# Reading a Nanobody Interface on Acyl Carrier Protein

The surface this nanobody covers on its target, an acyl carrier protein from the PVC group of bacteria, combines helices with an adjoining loop. Exposed hydrophobic side chains lie there among acidic ones. All structures and binding outcomes described here come from computational prediction, not measurement.

Target sequence: MATSEEVFEKVQETLVDALGVDDDEVTREATLIGDLGAESIDFLDIIFRLEKNFDIKIPRGELFPENLAAADSGFVEDGVVTDKGIAELRARMPHADVDSFADDPKVENIQELFTVDMICKFLESKVNG

Starting nanobody: QVQLVESGGGLVQAGGSLRLSCAASGNIGVVETAGWYRQTPGSQRELVATIKPIGLIYAGNTNYVDSVKGRFTISGDNAKNTVYLQMSSLKPEDTAVYYCNLVTADYYTREEYDYWGQGTQVTVSS

Backbone model:
Amino acid sequence: MATSEEVFEKVQETLVDALGVDDDEVTREATLIGDLGAESIDFLDIIFRLEKNFDIKIPRGELFPENLAAADSGFVEDGVVTDKGIAELRARMPHADVDSFADDPKVENIQELFTVDMICKFLESKVNG
Amino acid sequence: QVQLVESGGGLVQAGGSLRLSCAASGNIGVVETAGWYRQTPGSQRELVATIKPIGLIYAGNTNYVDSVKGRFTISGDNAKNTVYLQMSSLKPEDTAVYYCNLVTADYYTREEYDYWGQGTQVTVSS
Repeated sequence: MATSEEVFEKVQETLVDALGVDDDEVTREATLIGDLGAESIDFLDIIFRLEKNFDIKIPRGELFPENLAAADSGFVEDGVVTDKGIAELRARMPHADVDSFADDPKVENIQELFTVDMICKFLESKVNG
Repeated sequence: QVQLVESGGGLVQAGGSLRLSCAASGNIGVVETAGWYRQTPGSQRELVATIKPIGLIYAGNTNYVDSVKGRFTISGDNAKNTVYLQMSSLKPEDTAVYYCNLVTADYYTREEYDYWGQGTQVTVSS
């Protein structure tokens, strides 16, 4: 059983290695994209490194959703994530703070869902569950 | 190998609308950037619109050349592996061959690839 602090420390080390950031930049509240500068390929590198560091498998789409919202589903309208889109985000990202996002659901704010804390919560569930 | 096929071009009157589609087939991997570019004879290919997924989601970071802002919208449909350009309030100056571009990364090897379509003609008559 891994403690919350043990998980955070491993995640922090992983993100320092993957993104080339300083360890003090990696806080639980930090966003992968806005605060830590991650790009889409870095999301793949993070998954690979987490699998290695935690000795687990992370199936595609489980940590970071892919192929979210089918065409014509009404996920986004006029730069705003719709109620249908919010419901899908909540279902696909149970460890992200979708409720806070829903208060101002501009599409560009989706990046705020990808936090260090979200990764930590996913891993705590994965390794302790 | 990835293949990109554009469709939706054609002849339209000024003020009209067209929707371009770019269907991607093959092992696409992770899309890092999708875009539309255009070219007129004797000129270099010009960026029209790009979209970078937020994480792995086709929503968010869009960029448009100033001359099309408010008139064109780039979007994607992950289920169909298709990128779109919705063009409205078309002007004769928009006449060009429009090219779809994907920059992708292989999920396992991490290699990056840059793919282009063959282009589709858009002609806007006055």

Numbering runs sequentially along each chain rather than following an antibody scheme. Every swap is in the binder, and each step is compared with the parent sequence, meaning the best design so far.

At the start, the binder's CDR1 and CDR3 loops meet the target helix running from Ser40 through Asp45. CDR2 reaches from target Ser40 to the loop around Glu66 and the region around Ile110.

## The CDR2 backbone

Once G55T is introduced, the nanobody is predicted to become a weaker binder. Its Gly55 makes a backbone hydrogen bond to target Ser40, whereas the threonine variant has no reliable pose. A branched side chain may not fit here. The parent sequence stays.

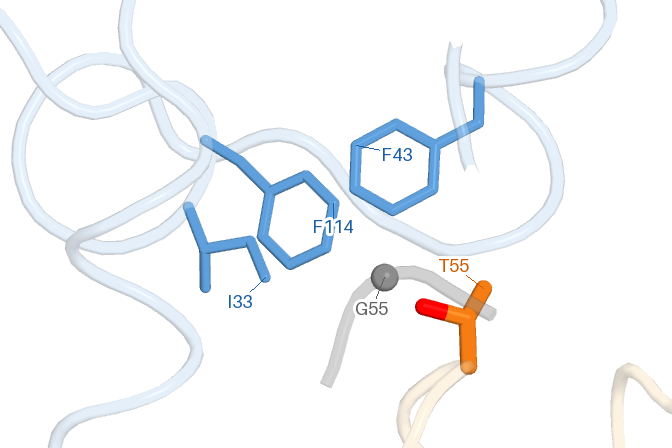
G55T near target Ile33, Phe43 and Phe114, with the old side chain gray, the new one orange and target residues blue. Each close-up shows one of several predicted models, with close polar atoms joined by dashes; the text follows the consensus of the predictions, so the two can differ.

Set against the parent sequence, G55D shows inferior predicted binding. Again the hydrogen-bonded arrangement gives way to an uncertain pose, and glycine stays. Since neutral and charged replacements both fail, the likely issue is space, or a backbone shape that glycine adopts most easily.

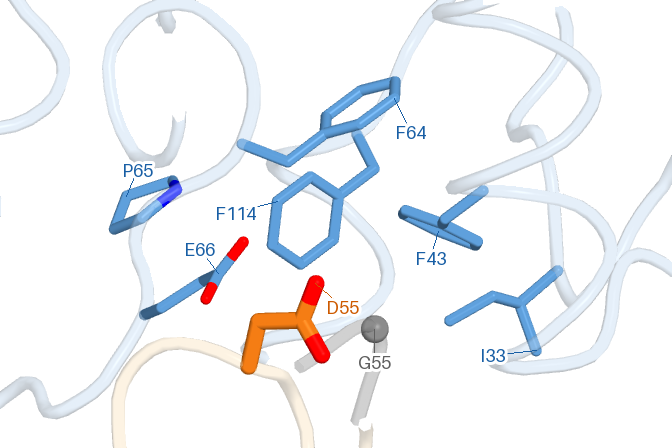
G55D laid onto the earlier pose, near target Phe43, Phe64, Glu66 and Phe114.

## CDR3 and the acidic surface

The predicted binding outlook for E112K is positive. Neither glutamate nor lysine touches the target steadily, although the binder's framework Asp77 gains a hydrogen bond to target Asn67. Reversing a negative charge may suit this acidic protein even at a distance. E112K enters the parent sequence.

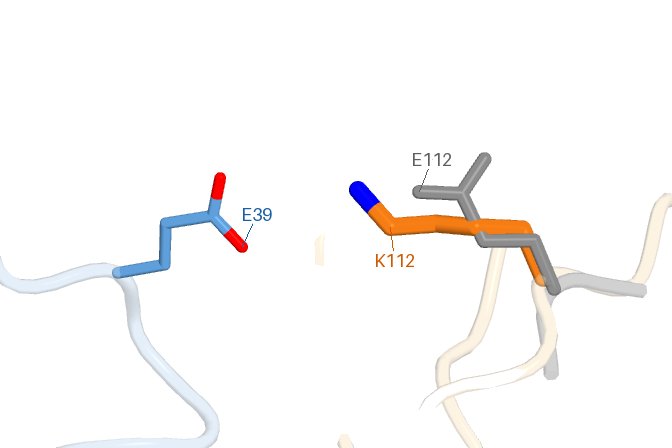
E112K and target Glu39, with the old binder laid onto the new pose.

Y107K in the binder leaves predicted binding about as it is. Tyr107 rests against target Ile41, Leu44 and Asp45, while lysine only grazes Ile41 and Phe48. The salt bridge from binder Arg110 to target Asp45 also disappears, as does the new Asp77 hydrogen bond. The contacts do not explain why so little changes, and the swap is not kept.

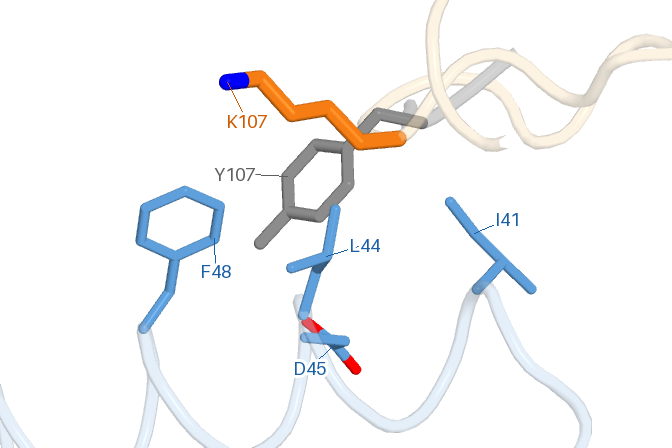
Y107K beside target Ile41, Leu44, Asp45 and Phe48.

## The hydrophobic side chains of CDR2

I57L is predicted to be favorable for binding. Isoleucine contacts target Leu68 and Phe114, whereas leucine lies along Pro65, Glu66, Asn67 and Leu68. Binder Ala59 gains contact with target Phe75, and binder Asn78 forms a backbone hydrogen bond with target Glu66, although binder Leu56 leaves target Ser40. Moving the side chain's branch outward probably lets CDR2 settle against the target loop. The swap is carried forward.

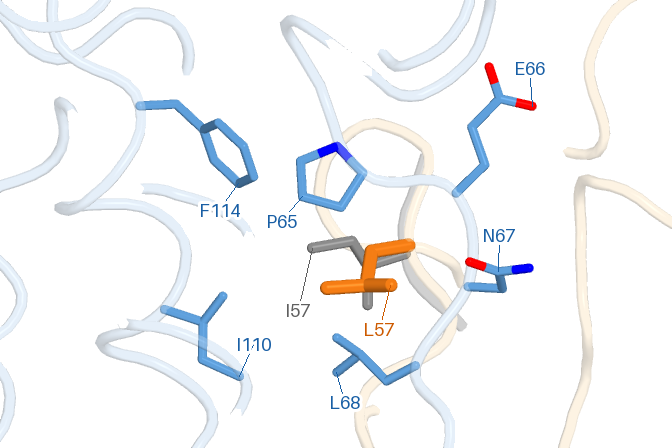
I57L beside target Pro65, Glu66, Asn67 and Leu68.

The L57F variant should, by prediction, bind far less tightly than the parent sequence. Phenylalanine keeps target Pro65, Glu66 and Leu68 and reaches Phe114, but loses Asn67. Binder Asp77 and Asn78 also lose their hydrogen bonds to that loop. The rigid ring seems too bulky for the fit that leucine allows, so Leu57 stays.

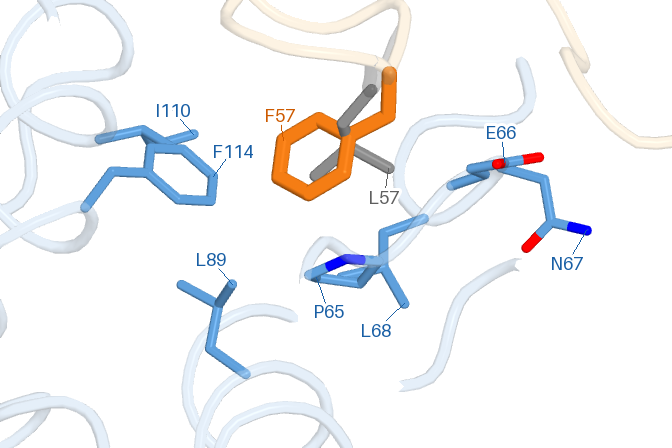
L57F among target Pro65, Glu66, Asn67, Leu68 and Phe114.

With L56W introduced, the nanobody is expected to become a much weaker binder. Leu56 contacts target Phe43, Leu44 and Glu66, and tryptophan trades Phe43 for Ile47. Its neighbors shift too: binder Ile54 moves from target Ile110 to Ile33 and Phe43, and binder Pro53 replaces Gly55 in hydrogen bonding to target Ser40. The large indole apparently displaces CDR2, and leucine is retained.

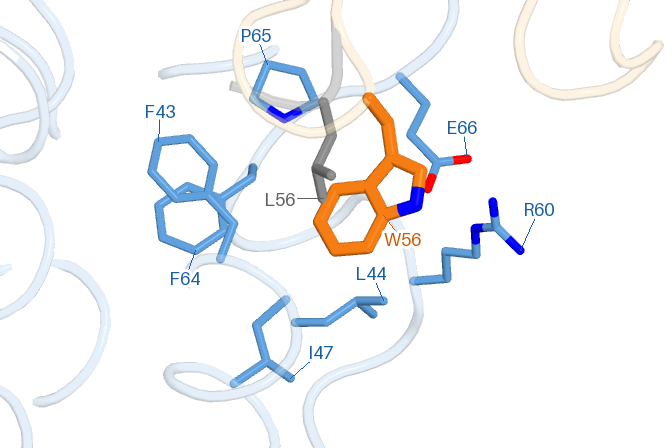
L56W beside target Phe43, Leu44, Ile47 and Glu66.

The V30L/L56W/Y58F/A59G variant is compared with the parent sequence, and its modelled binding is far inferior. In the parent sequence, Val30 contacts target Ser40, Ile41 and Leu44, Leu56 sits as just described, Ala59 touches target Phe75, and Tyr58 has no steady partner. The variant yields no dependable pose and is dropped. Tryptophan is a suspect given its result alone, but the other swaps may contribute.

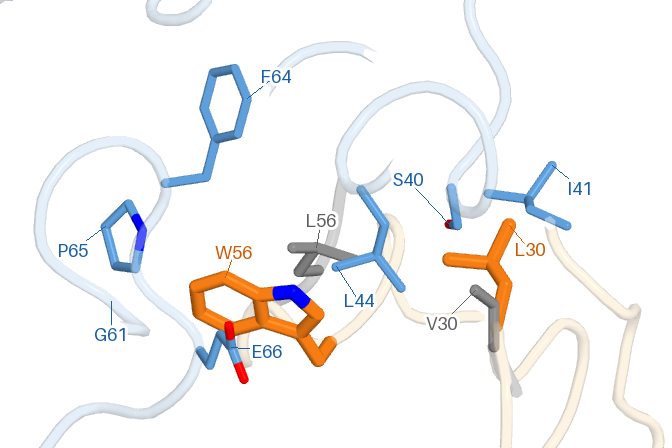
L56W and V30L laid onto the earlier pose, near target Ser40, Ile41, Leu44 and Glu66.

## Around the Ser40 helix

For V30N, the predicted outlook is strongly negative. Asparagine keeps contact with target Ser40 and Ile41 and hydrogen bonds to the serine, but gives up Leu44. Binder Val31 and Glu32 also gain hydrogen bonds to this helix, while binder Leu56, Ala59 and Asp77 lose contacts. The new bonds evidently do not compensate, perhaps because a polar amide suits this greasy patch poorly. Valine stays.

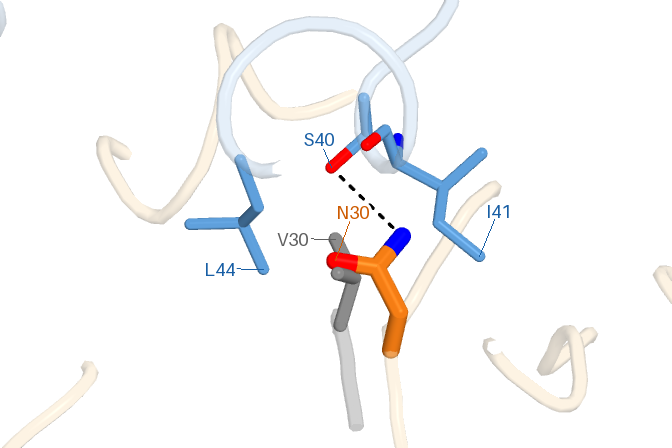
V30N beside target Ser40, Ile41 and Leu44.

R110I in the binder is predicted to weaken binding. Arg110 lies against target Ile41 and forms salt bridges with Asp42 and Asp45, while isoleucine has no lasting contact. It lacks both the reach and the positive charge, which probably explains the loss. Arginine is kept.

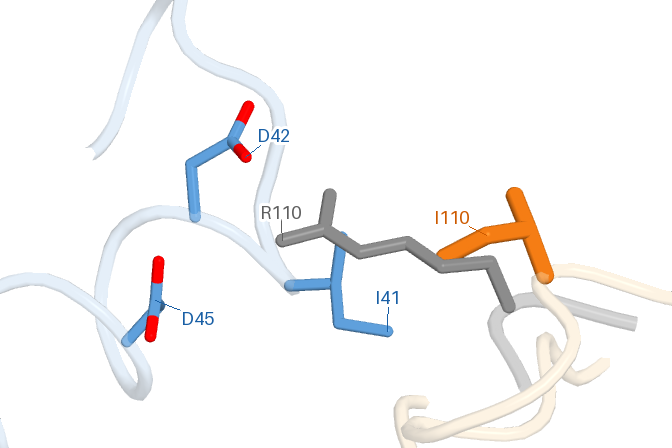
R110I near target Ile41, Asp42 and Asp45.

V30I/I54L/D106Y/R110G is computed to be unfavorable for binding. Ile30 preserves valine's contacts, Leu54 keeps target Ile110 but loses Gln111, and Tyr106 only brushes target Ile41, as aspartate does. Gly110 forfeits the arginine's packing and salt bridges. That loss echoes R110I, though this step cannot isolate it. None of these swaps is kept.

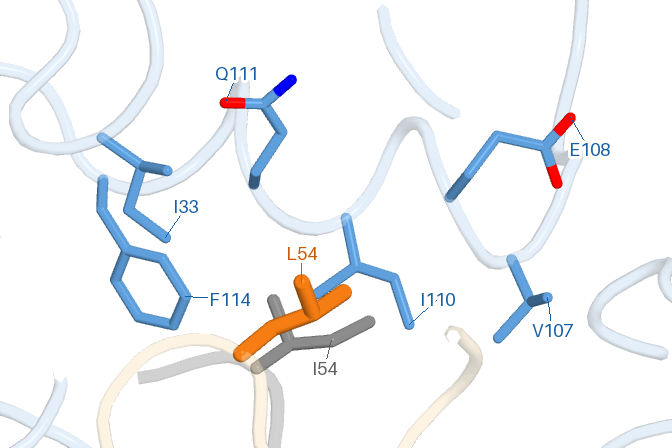
I54L near target Val107, Ile110, Gln111 and Phe114.

The V30M variant is expected to bind about as well as the parent sequence, which stays unchanged. Methionine covers target Ser40, Ile41 and Leu44 just as valine does. Binder Leu56, Ala59 and Asp77 lose the same contacts as with V30N, so those losses alone are unlikely to explain the asparagine result. Nonpolar coverage reaching target Leu44 looks like the more important difference.

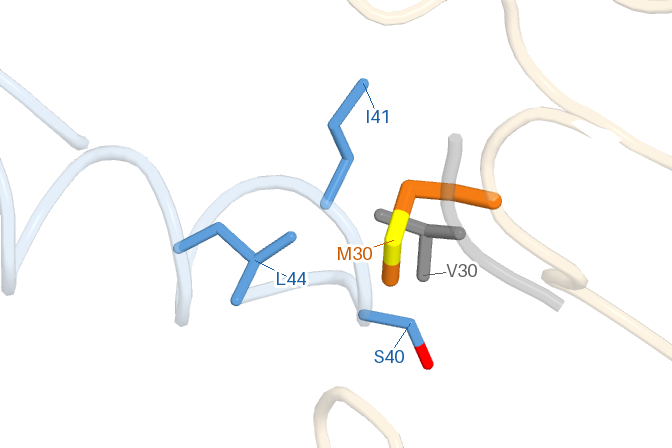
V30M beside target Ser40, Ile41 and Leu44.

## Positions 106 and 107 of CDR3

Once D106E is introduced, the nanobody is predicted to bind neither more nor less tightly. Both acids merely skim target Ile41, so the extra methylene finds no new partner. Asp106 remains.

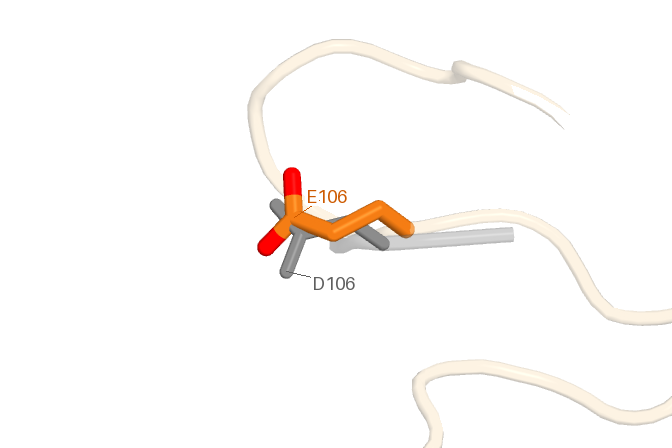
D106E, with no target residue close enough to be drawn.

Set against the parent sequence, Y107E is about the same in predicted binding. Tyrosine here contacts target Ile41, Leu44 and Asp45 and hydrogen bonds to Asp45, while glutamate keeps only Ile41. With either charge tolerated, the ring's contacts seem to contribute little in this pose. Tyr107 stays.

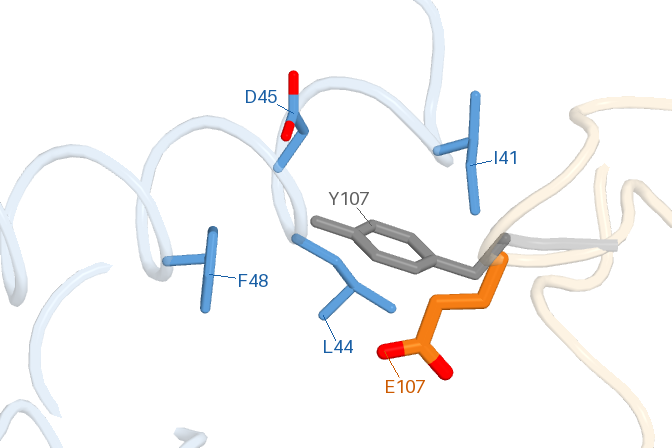
Y107E beside target Ile41, Leu44, Asp45 and Phe48.

## CDR1 and CDR2 together

The predicted outlook for V31I/E32Y/P53A/Y58L is strongly positive. Binder Glu32 sits near the like-charged target Glu39, whereas Tyr32 is neutral and rests on target Ser40. Leu58 makes a backbone hydrogen bond with target Glu66, where tyrosine had no steady contact. Ile31 loses valine's faint touch on target Ser40, and Ala53, like proline, hardly meets it.

The interface also rearranges. Binder Val30 leaves the helix for target Glu66, Leu56 gains target Phe64, and Leu57 forms a backbone hydrogen bond with target Pro65. Relieved repulsion and closer backbone pairing are plausible causes, but no single swap can be credited. The whole set is kept.

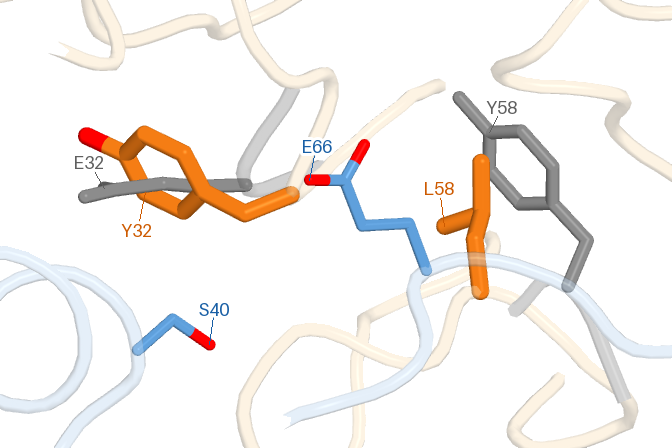
E32Y and Y58L with target Ser40 and Glu66, the old binder laid onto the new pose.

## What the target asks of a binder

The best design overall combines E112K, I57L and V31I/E32Y/P53A/Y58L. It is predicted to bind far better than the starting nanobody, with a confidently modelled interface.

Final nanobody: QVQLVESGGGLVQAGGSLRLSCAASGNIGVIYTAGWYRQTPGSQRELVATIKAIGLLLAGNTNYVDSVKGRFTISGDNAKNTVYLQMSSLKPEDTAVYYCNLVTADYYTREKYDYWGQGTQVTVSS

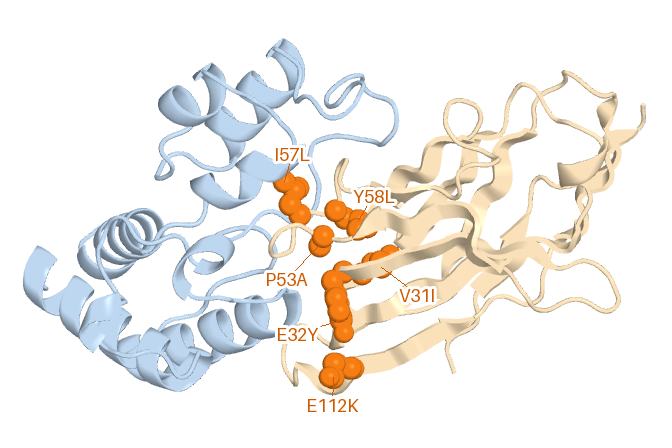
The final complex, with the target pale blue, the binder pale orange and side chains that differ from the start as orange spheres.

The predictions favor a closely fitted, aliphatic CDR2. In the final model, binder Ile54 covers target Val107, Ile110 and Gln111, and Gly55 hydrogen bonds to target Ser40. Leu56 meets target Phe43, Leu44 and Phe64, while Leu57 and Leu58 pair through their backbones with target Pro65 and Glu66. The framework contributes as well, with Asn78 at target Glu66 and Arg19 forming a salt bridge to target Asp72.

Along the helix, they favor a long, positive side chain at binder position 110 to reach target Asp45, and lysine over glutamate at 112, which ends up against target Ile41. Neutral Tyr32 belongs to the best combination, though it is never tested alone. Position 30 prefers a nonpolar residue while it faces the helix. Positions 106 and 107 tolerate the swaps tried singly, but Tyr107 makes new contacts in the final pose and may matter more there.

The predictions argue against adding a side chain at binder position 55, placing bulky aromatics at 56 or 57, removing Arg110, or trading hydrophobic coverage at 30 for hydrogen bonds.